# Questions and answers on a binder for 3-hydroxyacyl-ACP dehydratase

The target is 3-hydroxyacyl-ACP dehydratase from Flavihumibacter.

Target sequence: MLINDFCTVQNLDNQPGSIKAALHWNSHHAIFEGHFPGQPVVPGVCMLQITKELMELCLARKIALRESGQMKFLQFIDPRITPDVDILISFSQEENGLYTTSATLQKEKVIFFRFTGVFSALQTDEGEI

Starting binder: GEEERERRLVRLIAQYLPVLFVIKGVDPSEDPEELRREAIRLAEENVEEGEDEDLEGIDFEEFDLFSDEHRDEVLRVIEYVLRILAEALAQ

This is the structural model for those sequences.
Amino acid sequence: MLINDFCTVQNLDNQPGSIKAALHWNSHHAIFEGHFPGQPVVPGVCMLQITKELMELCLARKIALRESGQMKFLQFIDPRITPDVDILISFSQEENGLYTTSATLQKEKVIFFRFTGVFSALQTDEGEI
Amino acid sequence: GEEERERRLVRLIAQYLPVLFVIKGVDPSEDPEELRREAIRLAEENVEEGEDEDLEGIDFEEFDLFSDEHRDEVLRVIEYVLRILAEALAQ
């Protein structure tokens, strides 16, 4: 999991269809040595993975991304400059166990990441993502 | 300037492409042109946010941001990020 390795989660507010939290980056994580040398930037794939992991924790079930819609990296997150960001996840469950999801990473009035997509619940002992 | 803007575009492509490989389940070594073009399109849409100068008129048709030189740099970064991510996710 990236949670408790790449970042920590603070101030978790878990409501039906609404997850809000603060993410604190591990700015010394090895991933920042290559992404990017001399200018650390939180990788977009990590933002998506953290969104999934946080949803899994709050739903107490494994999920898989089935479809992505919007995906925007509006401003780079340098963990040395912006050590914490807020994550806001909204989702609704459609028929057949699908979660239509939107997520943002933001700090105050600055938006770093916008995502829309569809996750599906995984049946049992396979939570591969 | 022009060099700095190109560097930002390359880094934005490096942000998008790992996600596209993961979503599509494609091995980075295959380097499919359609995913590269999609990453370029997404990067162009985002480079205008928070940019400082000459962002107007940028067109995929005018730039080959995936020249051999930039392609090798982007693929190296992608492989590094995905390898470290896989190590962090391994159980």
């Amino acid at each position: 999991m990236l949670i408790n390795d790449f970042c920590t989660v603070q101030n978790l507010d878990n409501q039906p269809g609404s997850i809000k939290a603060a993410l604190h980056w591990n700015s010394h994580h090895a991933i920042f040595e290559g992404h990017f040398p001399g200018q650390p930037v939180v990788p977009g794939v990590c933002m998506l993975q953290i969104t999934k992991e946080l949803m899994e924790l709050c739903l107490a079930r494994k999920i898989a991304l089935r479809e992505s819609g919007q995906m925007k990296f509006l401003q780079f997150i340098d963990p040395r400059i912006t050590p914490d960001v807020d994550i806001l996840i909204s989702f609704s469950q459609e028929e057949n166990g699908l979660y239509t999801t939107s997520a943002t990473l933001q700090k105050e009035k600055v938006i770093f990441f916008r995502f829309t997509g569809v996750f599906s619940a995984l049946q049992t002992d396979e939570g591969e993502i | 300037g022009e060099e700095e803007r190109e560097r930002r575009l390359v880094r934005l492509i490096a942000q998008y492409l790992p996600v596209l490989f993961v979503i599509k389940g494609v091995d980075p070594s295959e380097d499919p042109e359609e995913l590269r073009r999609e990453a370029i399109r997404l990067a162009e849409e985002n480079v205008e946010e928070g940019e400082d100068e000459d962002l107007e008129g940028i067109d995929f048709e005018e730039f080959d941001l995936f020249s051999d030189e930039h392609r090798d740099e982007v693929l190296r970064v992608i492989e590094y990020v995905l390898r470290i991510l896989a190590e962090a996710l391994a159980q």

Everything said here about structure and binding comes from computational prediction, not from measurement.

## Asn46Trp

Is Asn46Trp, on the binder's helix 2, an upgrade?

Result: No, a large downgrade by prediction, so the working design is still the starting binder. There, Asn46 touches the target's Lys72 and Phe73 and its side chain hydrogen-bonds to the backbone of Phe73. The model finds no trustworthy placement for Trp46, so its contacts can't be read. Tryptophan is far bulkier and less polar than asparagine, which may suit this spot poorly.

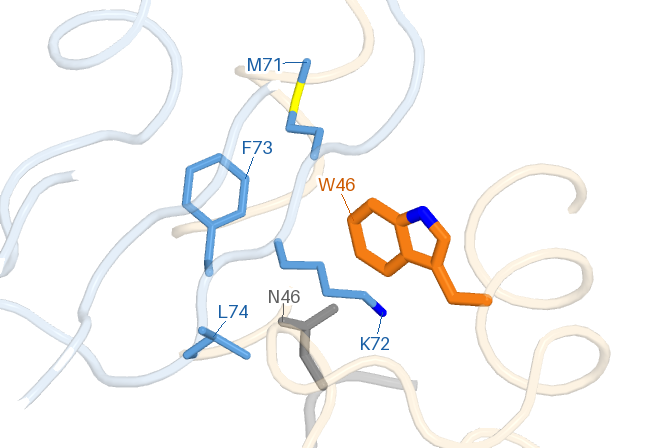
Close-up of Asn46Trp, laid onto the earlier design's pose, with the old side chain gray, the new one orange and target residues Met71, Lys72, Phe73 and Leu74 blue. Throughout, dashed lines are the polar contacts of just the one model drawn; the text counts only contacts that most of the models share.

## Gln15Trp/Val81Phe

Does the Gln15Trp/Val81Phe mutant, changed on helices 1 and 4, outperform the working design at binding?

Result: No, it is predicted to underperform by a wide margin, and neither replacement is kept. In the working design, Gln15 hydrogen-bonds to the target's His35 and to the backbone of Val42 and Gly44, and lies against Pro43 and Phe73. Val81 touches Ile31, His35 and Pro43. The mutant has no reliable predicted pose. Two large aromatic side chains may crowd the site, but the pair can't show which one does the harm.

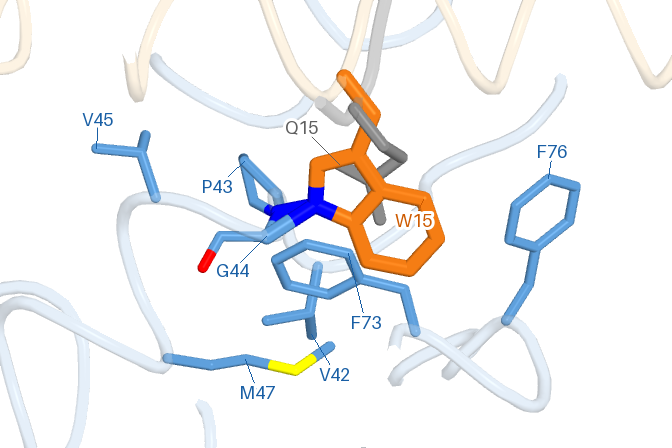
Close-up of Gln15Trp with target residues Val42, Pro43, Gly44, Val45, Met47, Phe73 and Phe76.

## Asn46Gln

I need a binder at least as good as the working design. Does the Asn46Gln mutant clear that bar?

Result: Yes, and it is predicted to surpass it by a wide margin, so Gln46 joins the working design. The new side chain keeps the hydrogen bond to the backbone of the target's Phe73 and trades its contacts with Lys72 and Phe73 for one with Leu74. Nearby, binder Arg11 gains a hydrogen bond to the backbone of Pro37, while Tyr16 loses one to the backbone of Met71. Glutamine has the same amide group as asparagine on a longer side chain, and that extra reach probably helps.

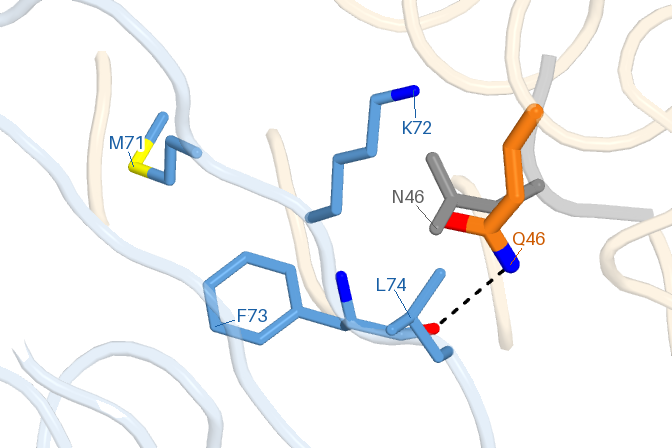
Close-up of Asn46Gln with target residues Met71, Lys72, Phe73 and Leu74.

## Glu49Arg/Glu51Pro

With Glu49Arg on helix 2 and Glu51Pro in the loop after it, would the binder hold onto the target more firmly?

Result: No, much less firmly, according to the prediction, and the working design stands. In it, Glu49 and Glu51 both form salt bridges with the target's Lys72, and Glu51 also touches Leu74. Neither Arg49 nor Pro51 keeps a steady contact, and the whole pose shifts. The likely reason is charge: arginine is positive like Lys72, and proline has no charge to offer.

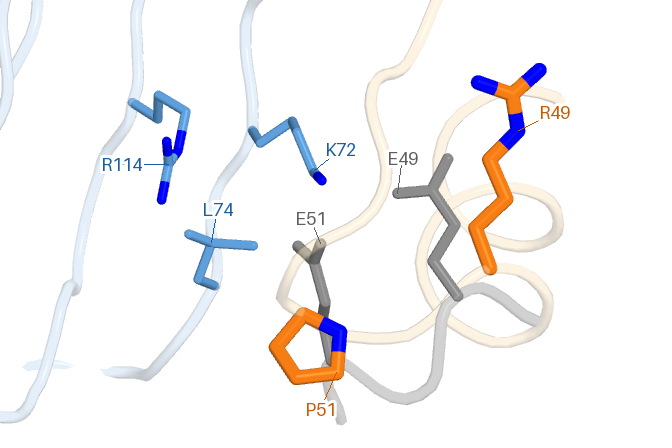
Close-up of Glu49Arg and Glu51Pro with target residues Lys72, Leu74 and Arg114.

## Arg11Trp/Val22Tyr

Is Arg11Trp/Val22Tyr, a double change on helix 1, an upgrade?

Result: No, a plain downgrade by prediction, and both replacements are dropped. Arg11 in the working design touches the target's Phe36 and Phe76 and hydrogen-bonds to Gln39 and to the backbone of Pro37. Trp11 keeps the two phenylalanines and touches Gln39, but makes neither hydrogen bond. Tyr22 holds Val22's contact with Val45 and adds a hydrogen bond to Gln49. Added aromatic bulk may be hard to accommodate here, though the two changes can't be separated.

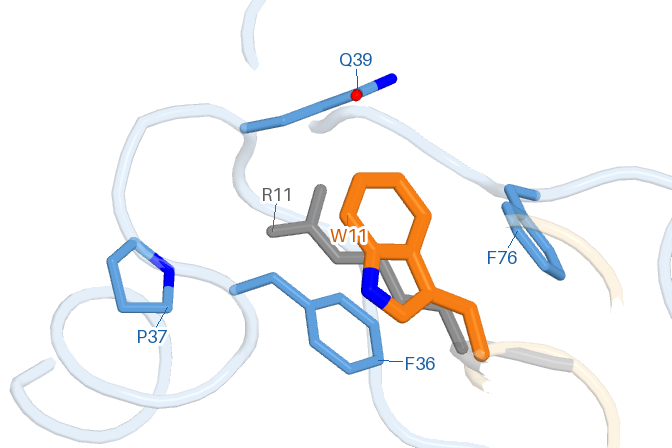
Close-up of Arg11Trp with target residues Phe36, Pro37, Gln39 and Phe76.

## Leu20Ala/Glu49Asp

Does the Leu20Ala/Glu49Asp mutant, altered on helices 1 and 2, outperform the working design at binding?

Result: No, the prediction has it underperforming badly, and the working design is unchanged. Leu20 has only a slight contact with the target's Met71, and Ala20 has none that lasts. Asp49 keeps the salt bridge with Lys72. Elsewhere, Tyr16 loses its contacts with Met71 and Lys72. These modest losses don't fully explain so large a drop.

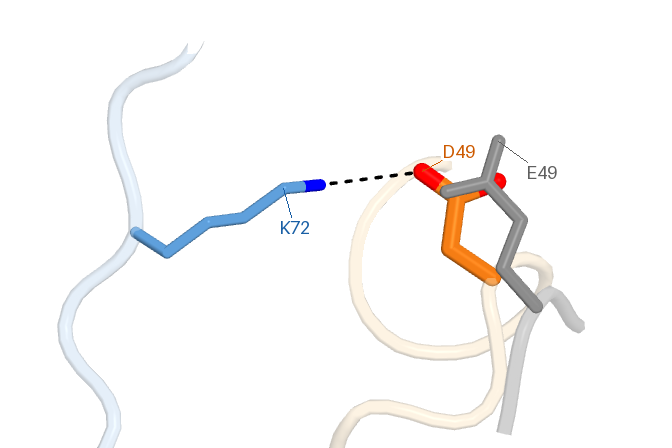
Close-up of Glu49Asp, the old binder laid onto the new pose, with target residue Lys72.

## Ile23His

I need a binder at least as good as the working design. Does the Ile23His mutant, changed on helix 1, clear that bar?

Result: No, it is predicted to fall far short, and Ile23 stays. Ile23 sits against the target's Leu65 and Met71; His23 touches Leu65 and Leu48 instead. Further along the helix, Leu12 loses Phe76 and Arg11 loses its hydrogen bond to the backbone of Pro37. A polar ring among nonpolar neighbors is probably a poor match.

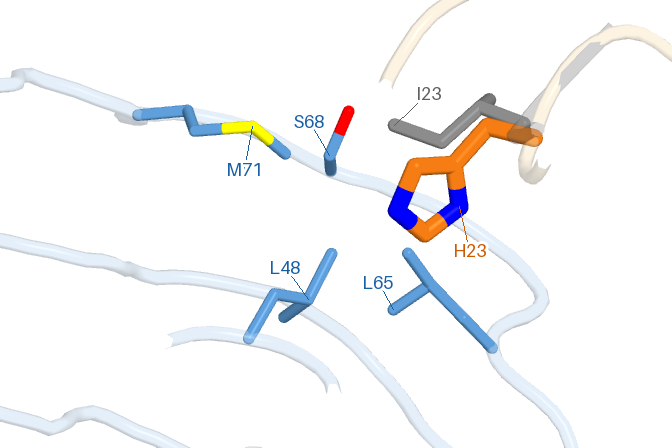
Close-up of Ile23His with target residues Leu48, Leu65, Ser68 and Met71.

## Arg11Ile/Ala88Ile

With Arg11Ile on helix 1 and Ala88Ile on helix 4, would the binder hold onto the target more firmly?

Result: Yes, plainly more firmly by prediction, and both replacements enter the working design. Ile11 gives up Arg11's hydrogen bonds to Gln39 and the backbone of Pro37, but keeps the target's Phe36 and Phe76 and adds Val41. At position 88, a backbone-to-backbone hydrogen bond with Met1 gives way to side-chain contacts with Met1, Leu2 and Asp5. Both isoleucines add nonpolar surface beside mostly nonpolar residues, a plausible reason for the gain, but their shares are unknown.

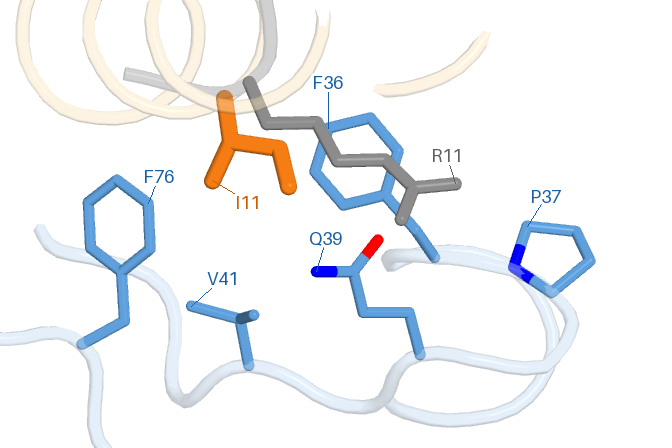
Close-up of Arg11Ile with target residues Phe36, Pro37, Gln39, Val41 and Phe76.

## Arg8Met/Gln46Leu

Is Arg8Met/Gln46Leu, on helices 1 and 2, an upgrade?

Result: No, a large downgrade in the predictions, and neither replacement is adopted. In the working design, Arg8 rests on the target's Phe76, while Gln46 touches Lys72 and Leu74 and hydrogen-bonds to the backbone of Phe73. Met8 only grazes Phe76, and Leu46 only grazes Ser68. Leucine's side chain can't form hydrogen bonds, which likely contributes, though Arg8Met may matter too.

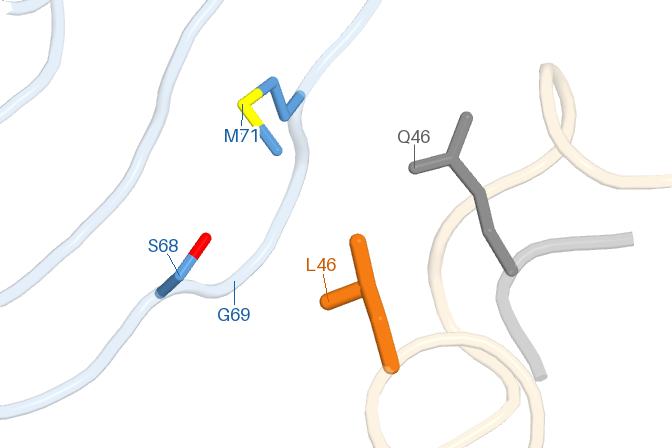
Close-up of Gln46Leu, the old binder laid onto the new pose, with target residues Ser68, Gly69 and Met71.

## Val77Ala

Does the Val77Ala mutant, changed on helix 4, outperform the working design at binding?

Result: No, they are predicted to perform about alike, and Val77 is retained. Val77 touches the target's His35 and Phe36; the smaller Ala77 keeps only Phe36. Binder Tyr80 picks up a contact with Glu33, while Glu45 loses a salt bridge with Lys72. Losing a little nonpolar surface seems tolerable at this position.

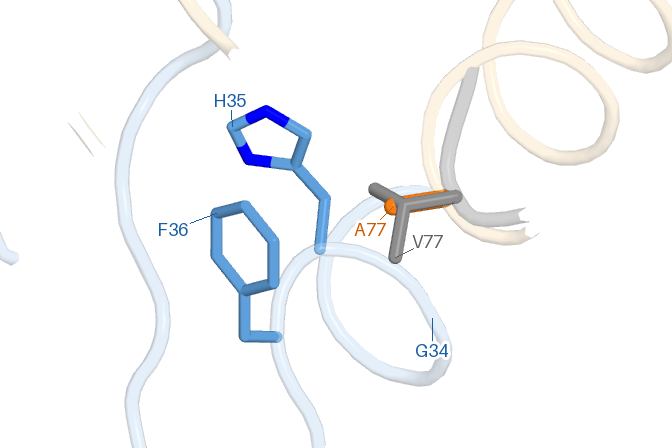
Close-up of Val77Ala with target residues Gly34, His35 and Phe36.

## Ile11Gln/Gln46Ile

I need a binder at least as good as the working design. Does the Ile11Gln/Gln46Ile mutant, on helices 1 and 2, clear that bar?

Result: No, it falls far short by prediction, and the working design is kept. Gln11 still touches the target's Phe36 and Phe76 and gains a hydrogen bond to Gln39, but loses Val41. Ile46 has no steady contact, so Gln46's hydrogen bond to the backbone of Phe73 disappears along with its contacts to Lys72 and Leu74. The nonpolar side chain at 46 can't replace that hydrogen bond, a probable part of the loss.

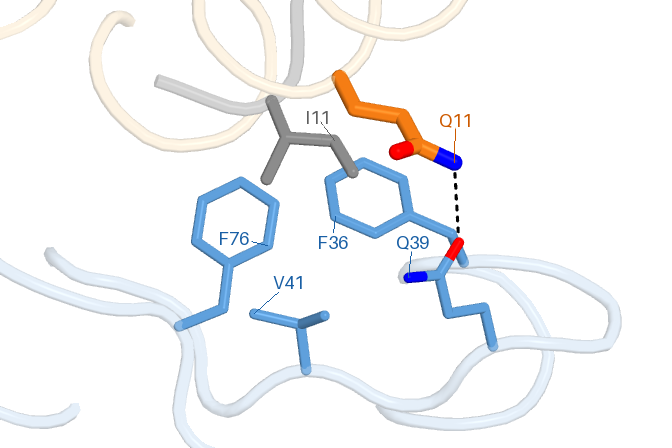
Close-up of Ile11Gln with target residues Phe36, Gln39, Val41 and Phe76.

## Gln15Arg/Gln46Tyr

With Gln15Arg on helix 1 and Gln46Tyr on helix 2, would the binder hold onto the target more firmly?

Result: No, far less firmly in the predictions, and both glutamines remain. In the working design, Gln15 hydrogen-bonds to the backbone of the target's Val42 and Gly44 and touches Pro43 and Phe73, and Gln46 hydrogen-bonds to the backbone of Phe73. The mutant's pose is too uncertain to show what replaces these contacts. Both new side chains are larger, which may disturb the fit, but the blame can't be divided.

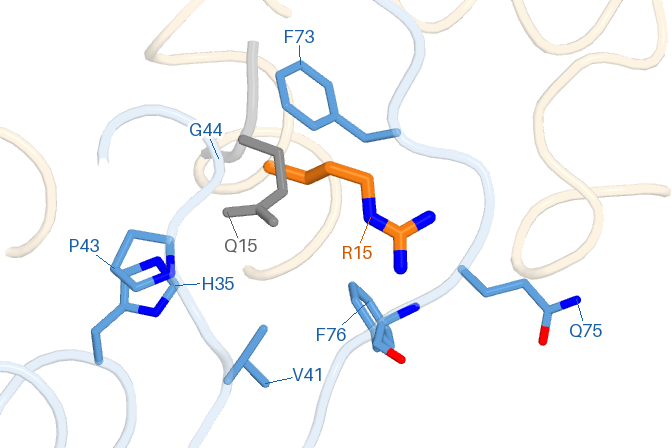
Close-up of Gln15Arg with target residues His35, Val41, Pro43, Gly44, Phe73, Gln75 and Phe76.

## Tyr16Glu/Val77Ala

Is Tyr16Glu/Val77Ala, on helices 1 and 4, an upgrade?

Result: No, a large downgrade by prediction, and Tyr16 and Val77 both stay. Tyr16 touches the target's Met71 and Phe73 and hydrogen-bonds to the backbone of Met71; Glu16 keeps only Phe73. Ala77 again loses His35 and keeps Phe36. Since Val77Ala alone changes little, Tyr16Glu probably does most of the damage, putting a charge where an aromatic ring meets nonpolar side chains.

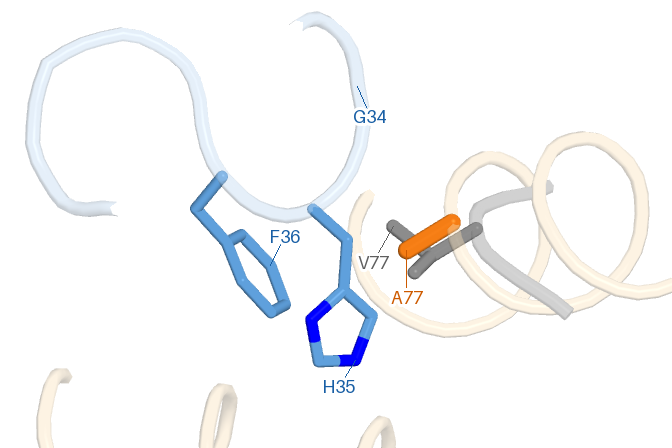
Close-up of Val77Ala with target residues Gly34, His35 and Phe36.

## Val19Glu/Tyr80Val

Does the Val19Glu/Tyr80Val mutant, on helices 1 and 4, outperform the working design at binding?

Result: No, it is predicted to underperform heavily, and the working design holds. Val19 touches the target's Val45 and Met71, and Glu19 keeps only Met71. Tyr80 touches Ala30, Ile31 and Gly34 and hydrogen-bonds to the backbone of Ala30, whereas Val80 reaches only Gly34. A charge among nonpolar residues and a side chain unable to hydrogen-bond are both plausible causes, and the pair doesn't separate them.

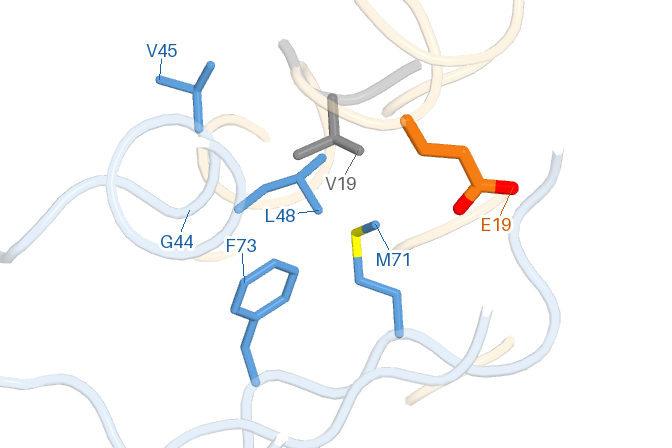
Close-up of Val19Glu with target residues Gly44, Val45, Leu48, Met71 and Phe73.

## Ile11Phe/Val81Ile

I need a binder at least as good as the working design. Does the Ile11Phe/Val81Ile mutant, on helices 1 and 4, clear that bar?

Result: No, the prediction puts it far short, and neither replacement is carried forward. Phe11 keeps the target's Phe76 but loses Phe36 and Val41. Ile81 retains Val81's contacts with His35 and Pro43. Neighbors suffer as well: Arg8 and Leu12 lose Phe76, and Ala14 loses Phe36. The larger ring at 11 may displace them, though Val81Ile isn't cleared.

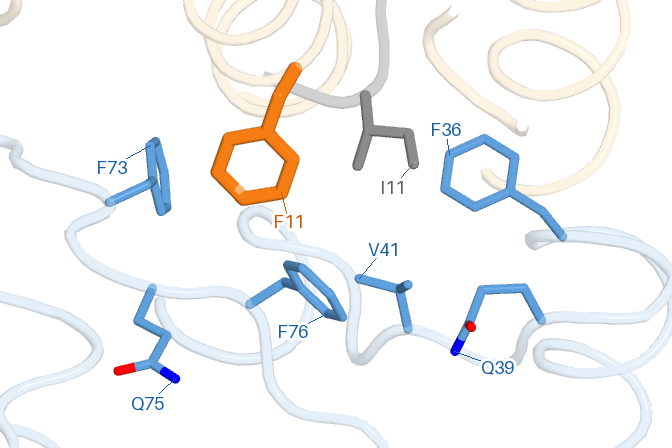
Close-up of Ile11Phe with target residues Phe36, Gln39, Val41, Phe73, Gln75 and Phe76.

## Pro18Gly/Tyr80His

With Pro18Gly on helix 1 and Tyr80His on helix 4, would the binder hold onto the target more firmly?

Result: Yes, plainly more firmly by prediction, and both replacements are carried forward. His80 hydrogen-bonds to the backbone of the target's Ala30, Ile31 and Gly34, where Tyr80 does so only with Ala30, and it still touches Ile31 and Gly34. Gly18 has just a faint contact with Val45, but binder Val22 now reaches that residue. Histidine's smaller polar ring may suit this backbone-rich spot, though Pro18Gly could also contribute.

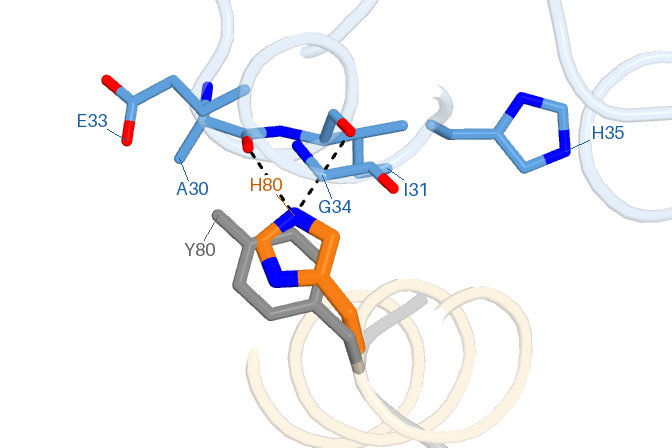
Close-up of Tyr80His with target residues Ala30, Ile31, Glu33, Gly34 and His35.

## The best design

Which design comes out ahead? The last working design, carrying Arg11Ile, Pro18Gly, Asn46Gln, Tyr80His and Ala88Ile, is predicted to bind far better than the starting binder.

Final sequence: GEEERERRLVILIAQYLGVLFVIKGVDPSEDPEELRREAIRLAEEQVEEGEDEDLEGIDFEEFDLFSDEHRDEVLRVIEHVLRILAEILAQ

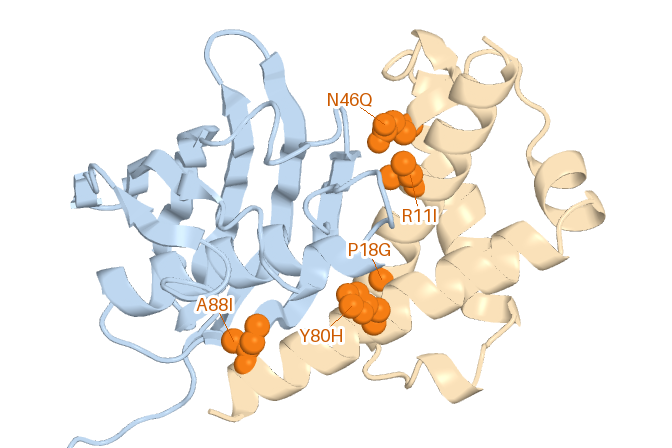
The whole final complex, with the target pale blue, the binder pale orange and the side chains that differ from the start as orange spheres.

## What this target wants from a binder

Which positions carry the interface, and what does each need? The predictions favor glutamine at 46, where its hydrogen bond to the backbone of the target's Phe73 recurs in every successful design. Asparagine is weaker, tryptophan alone fails, and leucine, isoleucine and tyrosine appear only in failing pairs.

On helix 1, isoleucine is favored at 23, and tyrosine at 16 looks important beside Met71 and Phe73. Isoleucine at 11 belongs to a successful pair; tryptophan, glutamine and phenylalanine there all come in losing ones. Gln15 is best left alone, since both pairs that change it fail.

Near Lys72, acidic residues at 49 and 51 make sense, and reversing the charge is a poor bet. On helix 4, position 80 seems to want a side chain that hydrogen-bonds to the target's backbone, and isoleucine at 88 looks useful, though both rest on paired changes. Position 77 tolerates trimming.

What should be avoided? Mainly bulky aromatics at 46, charge or extra polarity among the nonpolar contacts of helix 1, and the loss of side chains that hydrogen-bond to the target's backbone.